# Reshaping a minibinder against a Blautia single-stranded DNA-binding protein

## The starting design

We begin with a 94-residue minibinder lying edge to edge with its target, a single-stranded DNA-binding protein from Blautia, or possibly one domain of it.

Target: MFNIENHGIISGRLTAKPFVFDNSDGSRKIRINLASPNNYRNKDGSRGAQFIPLESFLPARRARKGNGVFDLMHIGDKITVSYTVKNNNYTDSATGQPVYGLVLQIETVKLDESKATTAARQAARAAETAEPEKAEAGTRKGTKSDRKAA

Starting design: QSLLERFGEKSRVKFSGSDADAEAVLEAVLEYVQEALELLGIDPDAVEEFELEIDLDEDEPDAEAGLYMPKSGAYVLIMLDADRVRELLRRRRR

The two are predicted to dock like this:
């Protein structure tokens, strides 16, 4: 049984490449940030999101094998994680003050999309930045300004 | 009943480290995996590959389970660190 008293599950899209911290003892910490959409829309039709940081720890034996599932993750990928909430307490070395924080520690990762789907999204992103410079046909350019909010 | 019995030939289990607690850890990890599938809403019959690696290092035990569902293309990785493995063992020993 999961710890029914301390667990959570969240789905979202990856906002940045996983961030990797290598420790001197050979262990590794990996951080991800998920944009989890709100369950409602704003008046302009857009949907806001909660931006949730999560962490995983790899002991040295696992770190020597690489980053595992995190190397399969790309910006925009849909990911579901289960987590436990742990204390993240330390003394700030610059100020000497205690910091009483929390961390969402990943226990389960589900890659929700196929490799084909994620590859197609990456290719579309690359093509968008690599398209040849083209002027739009001038017949439609007069309506550039009457659009809505961003 | 057991996920290993249910998966049969679809499963691959690798075990290293001490044998003393091997069966207890295996059973606890399989129970954890079953609960994770329920939490994620995954039908076990959709799983076509199940890989389980258990390392019972005395200082840094851990376990990883990978599950692949080819119809949807989804992949699940369960990562149990030393604190979790020790907790699972304590619960079974009471």
């Amino acid at each position: 049984m999961f710890n029914i008293e301390n667990h959570g599950i969240i789905s979202g899209r990856l906002t940045a490449k996983p961030f990797v911290f290598d420790n001197s003892d050979g262990s590794r910490k990996i951080r991800i940030n998920l944009a989890s959409p709100n369950n409602y829309r704003n008046k302009d039709g857009s949907r806001g999101a909660q931006f949730i940081p999560l962490e995983s720890f790899l002991p040295a034996r696992r770190a020597r094998k690489g980053n595992g599932v995190f190397d399969l993750m790309h910006i925009g990928d849909k990911i579901t994680v289960s987590y436990t909430v742990k204390n993240n307490n330390y003394t700030d070395s610059a100020t000497g003050q205690p910091v009483y924080g929390l961390v969402l520690q990943i226990e389960t990762v589900k890659l929700d999309e196929s490799k084909a789907t994620t590859a197609a999204r990456q290719a579309a992103r690359a093509a968008e930045t690599a398209e040849p410079e083209k002027a739009e046909a001038g017949t439609r350019k007069g309506t550039k300004s009457d659009r809505k909010a961003a | 009943q057991s996920l290993l019995e249910r998966f049969g030939e679809k499963s691959r289990v690798k075990f290293s480290g001490s044998d003393a607690d091997a069966e207890a850890v295996l059973e606890a990890v399989l129970e954890y995996v079953q609960e994770a599938l329920e939490l994620l809403g995954i039908d076990p019959d959709a799983v076509e590959e199940f890989e389980l690696e258990i390392d019972l290092d005395e200082d840094e035990p851990d376990a990883e389970a990978g599950l692949y569902m080819p119809k949807s293309g989804a992949y699940v990785l369960i990562m149990l660190d030393a604190d979790r493995v020790r907790e699972l063992l304590r619960r079974r020993r009471r």

The binder's fourth strand pairs with the target's sheet, its Y75, A74's neighbour, hydrogen-bonding backbone to backbone with target L111, and its L77 and M79 doing likewise with V109 and E107. Its second helix covers target F2, I9 and K110, while a cluster of its acidic residues faces target R61, R62 and K65.

All structures here are modeled, so every effect on binding is a prediction and not a measurement. Mutations are always in the binder, and each round is compared with the working design, the best so far.

## Round 1: A to N at position 74

This mutation is favored by the calculation. On the fourth strand, alanine only grazes target K110 and L111, whereas asparagine rests against D112. The longer polar side chain may suit this charged edge, even though binder Y32 loses its hydrogen bond to target E107. N74 joins the working design.

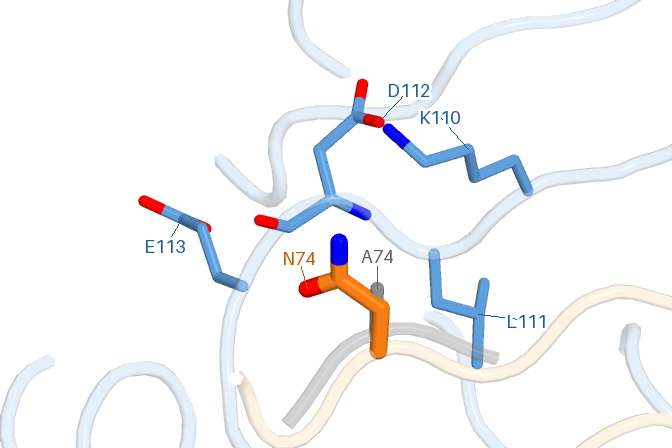
A to N at position 74 near target K110 to E113, with the old side chain gray, the new one orange and target residues blue. Throughout, dashed lines are the polar contacts of just the one model drawn; a bond that most other predictions lack is treated as absent in the text.

## Round 2: R to N at position 84

The change is predicted to weaken binding. Arginine reaches from the third helix to form a salt bridge with target E107. Asparagine, shorter and neutral, finds no lasting partner, which probably explains the cost. We keep R84.

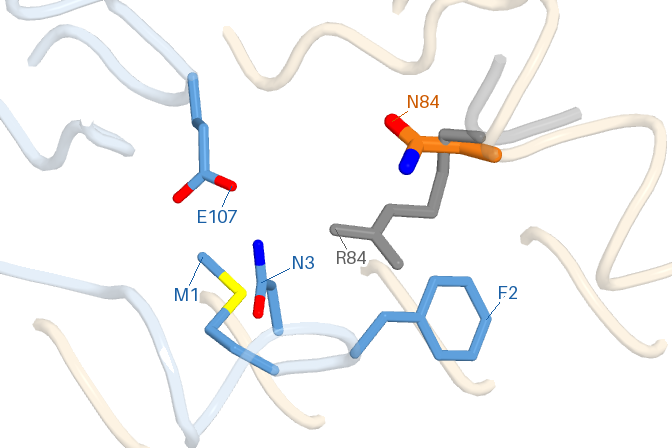
R to N at position 84, with target M1, F2, N3 and E107.

## Round 3: E to D at position 53

The design ranks about the same. Aspartate on the second strand preserves the salt bridges to target R62 and K65, so charge seems to matter more than length. E53 stays.

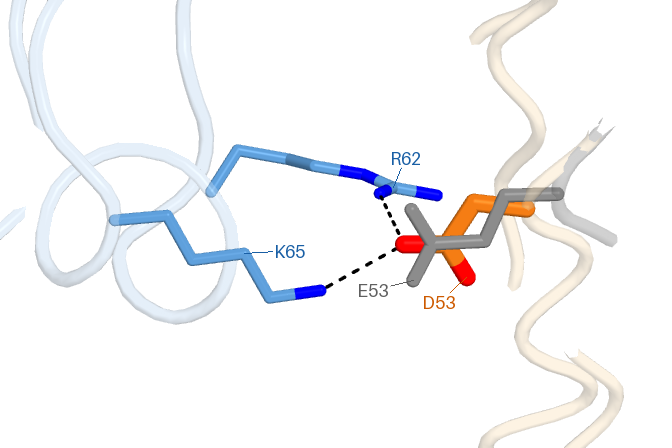
E to D at position 53, with target R62 and K65.

## Round 4: E to I at position 35

The calculation is indifferent. Glutamate on the second helix lies against target M1 and F2, and isoleucine retains only M1. New hydrogen bonds from binder Y32 and N74 may compensate. The mutation is not kept.

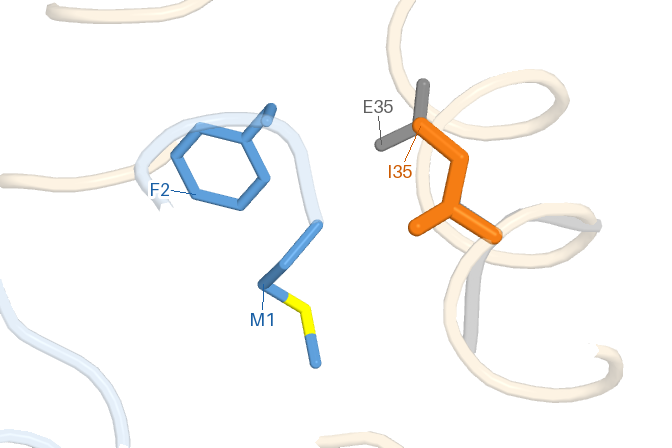
E to I at position 35, with target M1 and F2.

## Round 5: Y to E at position 32, I to V at 42, Y to E at 75

Together these rank far worse and are dropped. Position 32 largely lets go of target M1 and F2. Position 75 keeps its backbone bond to L111 but stops packing against V69 and L111, while valine at 42 still meets K110. Replacing aromatic rings with acids beside greasy surfaces is a plausible cause, though we cannot apportion the blame.

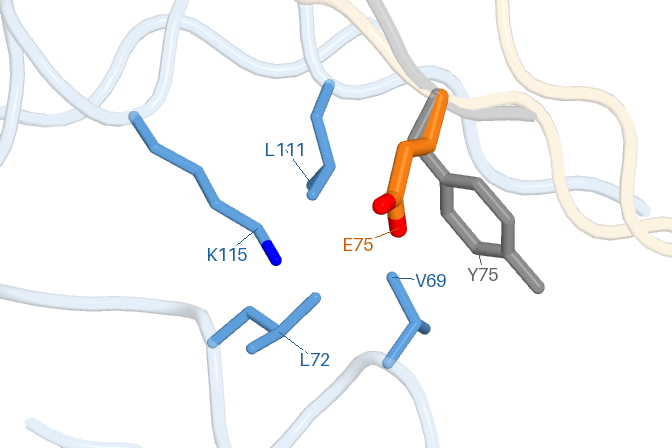
Y to E at position 75, with target V69, L72, L111 and K115.

## Round 6: Y to V at position 32, E to I at 35, A to G at 63

This combination is expected to hurt. Valine loses the tyrosine's hold on target M1 and F2, isoleucine again keeps only M1, and position 63 remains at the fringe of R62. Since I35 alone is neutral, suspicion falls on the lost ring, or on a glycine loosening the third strand. The working design stands.

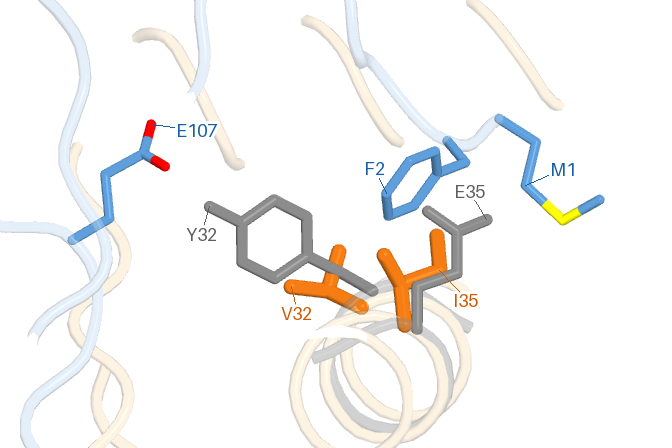
E to I at position 35 and Y to V at 32, with target M1, F2 and E107.

## Round 7: E to Q at position 27, L to M at 40, L to A at 77

The set is predicted to strengthen binding, and all three carry forward. On the second helix, leucine 40 touches target T108, while flexible methionine spreads across I9, T80 and S82 as well. Alanine 77 preserves the contact with V69 and the backbone bond to V109, and position 27 stays clear of the target. Methionine offers the most visible explanation, but it is not tested alone.

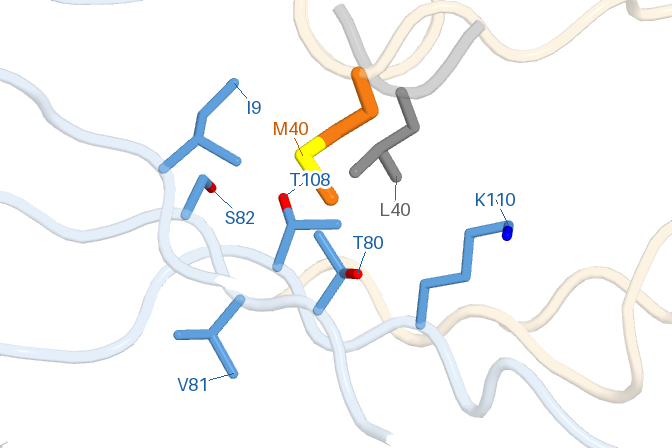
L to M at position 40, with target I9, T80, V81, S82, T108 and K110.

## Round 8: V to E at position 76

The calculation strongly disfavors this mutation. Both side chains lie against target K110, yet glutamate gains no salt bridge with it. The contacts explain little. Perhaps the pairing strand needs valine's β-branched shape, or a charge is costly to bury here. V76 remains.

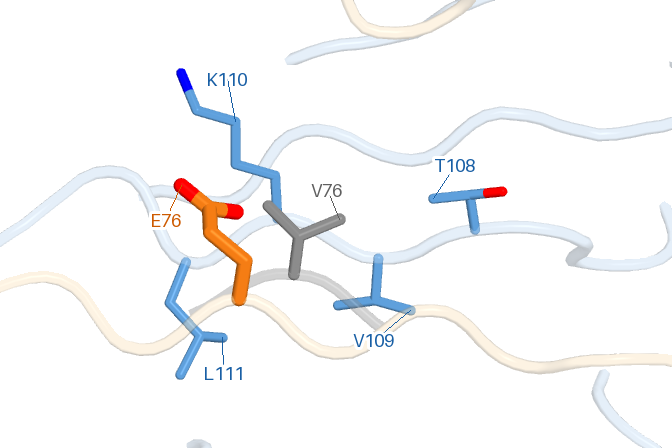
V to E at position 76, with target T108 to L111.

## Round 9: Y to R at position 75

Little change in binding is predicted. Arginine gives up the tyrosine's contacts with target V69 and L72 and approaches the like-charged K115, but it still packs against L111 and keeps the backbone bond. The ring is apparently dispensable, though we stay with Y75.

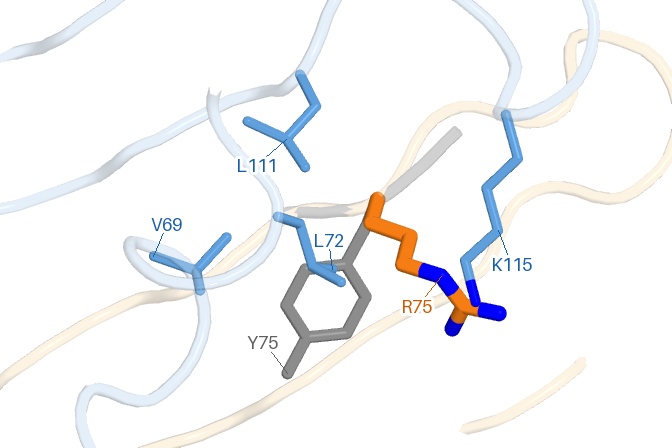
Y to R at position 75, with target V69, L72, L111 and K115.

## Round 10: M to L at position 40, N to A at 74, R to F at 92

These rank level with the working design and are set aside. Leucine covers target T80 and K110 in place of methionine's broader patch, position 74 makes only glancing contact either way, and phenylalanine brushes M1. Undoing two accepted mutations at no net cost cautions us against calling either essential, although renewed contact between binder Y32 and target E107 may mask a loss.

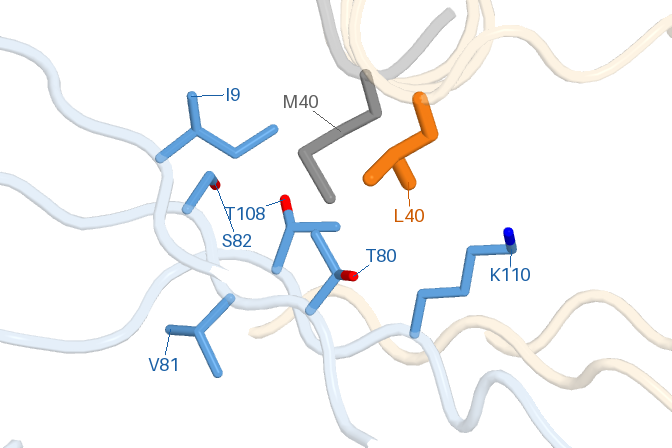
M to L at position 40, with target I9, T80, V81, S82, T108 and K110.

## Round 11: D to S at position 81

This is expected neither to help nor to hurt. The loop aspartate hydrogen-bonds to target Q105 and serine does not, so that bond seems to contribute little. D81 is retained.

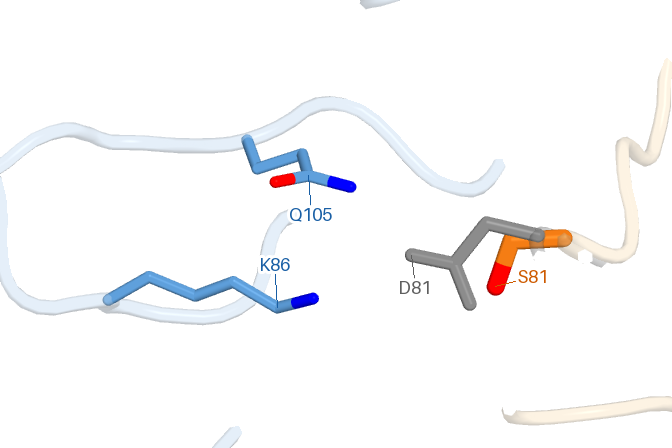
D to S at position 81, with target K86 and Q105.

## Round 12: I to Y at position 42, E to R at 64, L to Q at 88

The trio is disfavored by the calculation and discarded. Tyrosine maintains the contact with target K110, and glutamine gains a hydrogen bond to the backbone of M1. On the third strand, however, a salt bridge to target R62 gives way to arginine facing arginine, and binder R84 also loses its bridge to E107. Either electrostatic change could be responsible.

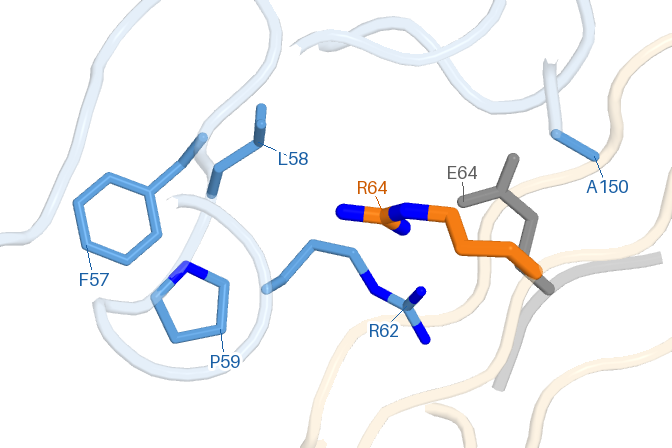
E to R at position 64, with target F57, L58, P59 and R62.

## Round 13: D to Q at position 57, E to A at 64, G to P at 73

The ranking hardly moves. Position 57 loses a faint contact with target R61, alanine gives up the bridge to R62, and proline gains packing against K110 and D112. Gains may offset losses, or removing the charge at 64 may be gentler than reversing it. None is adopted.

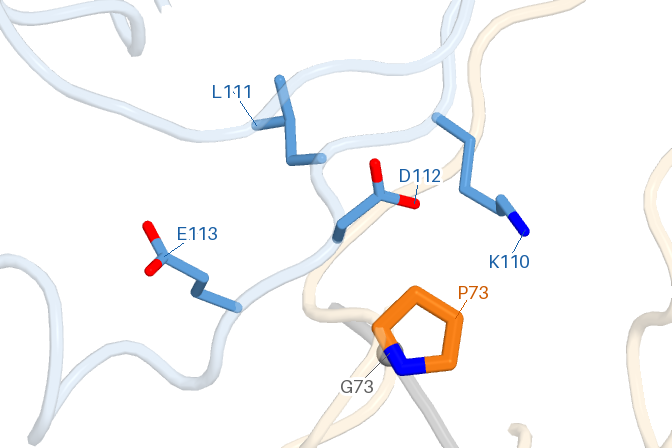
G to P at position 73, with target K110 to E113.

## Round 14: R to K at position 91

The calculation shows no real preference. Arginine on the third helix only skims target M1, so little is lost when lysine makes no consistent contact. R91 stays.

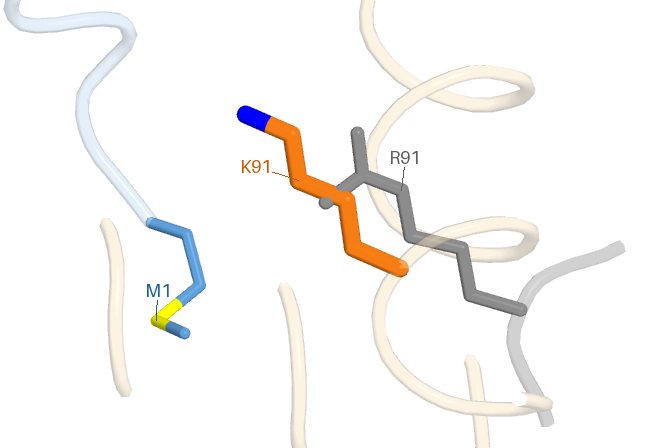
R to K at position 91, with target M1.

## Round 15: D to Y at position 81

This is predicted to weaken binding severely, and we keep the aspartate. The variant has no reliable modeled placement, so we cannot read its contacts. Serine also gives up the bond to target Q105 without penalty, which suggests that the trouble is tyrosine's bulk.

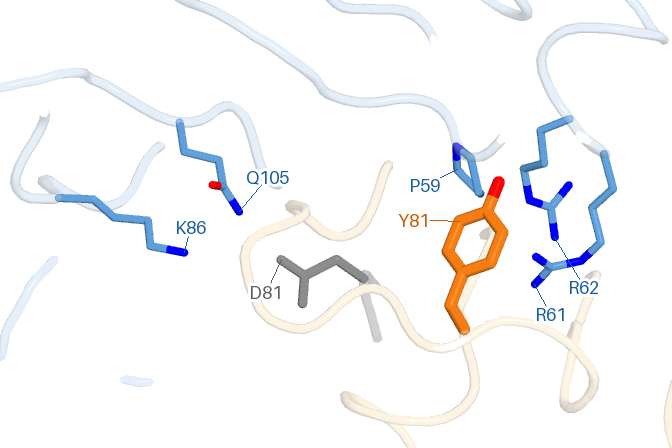
D to Y at position 81, laid onto the earlier design's pose, with target P59, R61, R62, K86 and Q105.

## Round 16: D to S at position 19

The mutation is expected to help and is carried forward. Neither residue at this loop position has a stable contact with the target. Elsewhere, binder Y32 regains its bond to target E107 and M40 engages K110, but how serine would cause that is unclear.

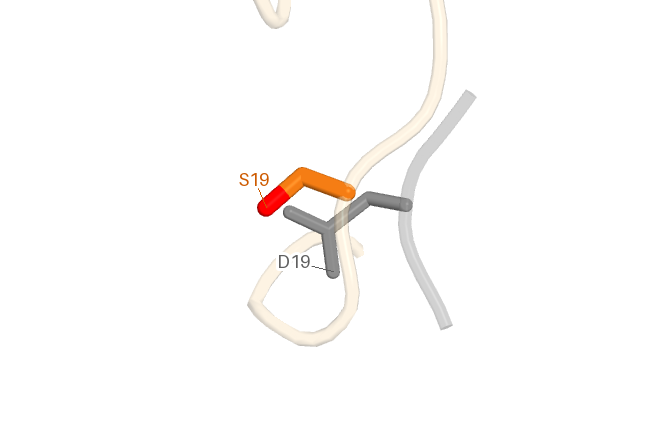
D to S at position 19, with no target residue near enough to draw.

## What this target wants from a binder

The best design overall carries S19, Q27, M40, N74 and A77. It ranks far better than the start, with a confidently predicted interface.

Final design: QSLLERFGEKSRVKFSGSSADAEAVLQAVLEYVQEALELMGIDPDAVEEFELEIDLDEDEPDAEAGLYMPKSGNYVAIMLDADRVRELLRRRRR

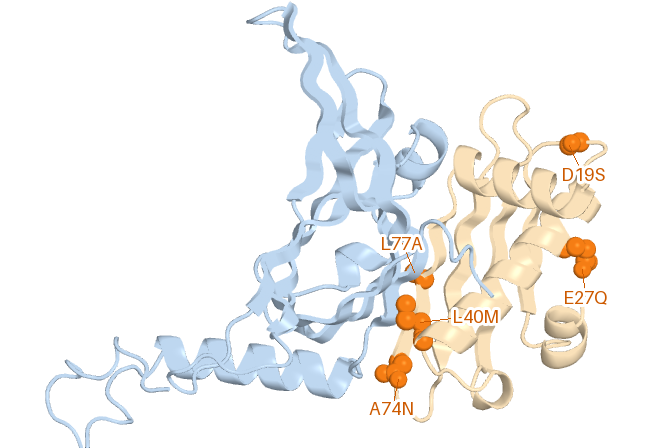
The final complex, with the target pale blue, the binder pale orange and side chains that differ from the start as orange spheres.

The predictions favor a binder whose positions 75, 77 and 79 pair with the target's strand from E107 to L111. Along that edge, they prefer valine to glutamate at 76, accept tyrosine or arginine at 75, and accommodate alanine at 77. Asparagine at 74 is favored, though perhaps not essential.

Around the strand, the better designs keep Y32 and R84 near target E107 and a hydrophobic residue at 40 against the target's sheet. Acidic residues at 53, 55, 62 and 64 complement the target's R61, R62 and K65, with either acid serving at 53.

The calculations warn most clearly against an acid at 76, a bulky ring at 81 and trading the arginine at 84 for a short neutral residue. Less certainly, because these mutations come in groups, they discourage removing the ring at 32, or placing an acid at 75 or a positive charge at 64.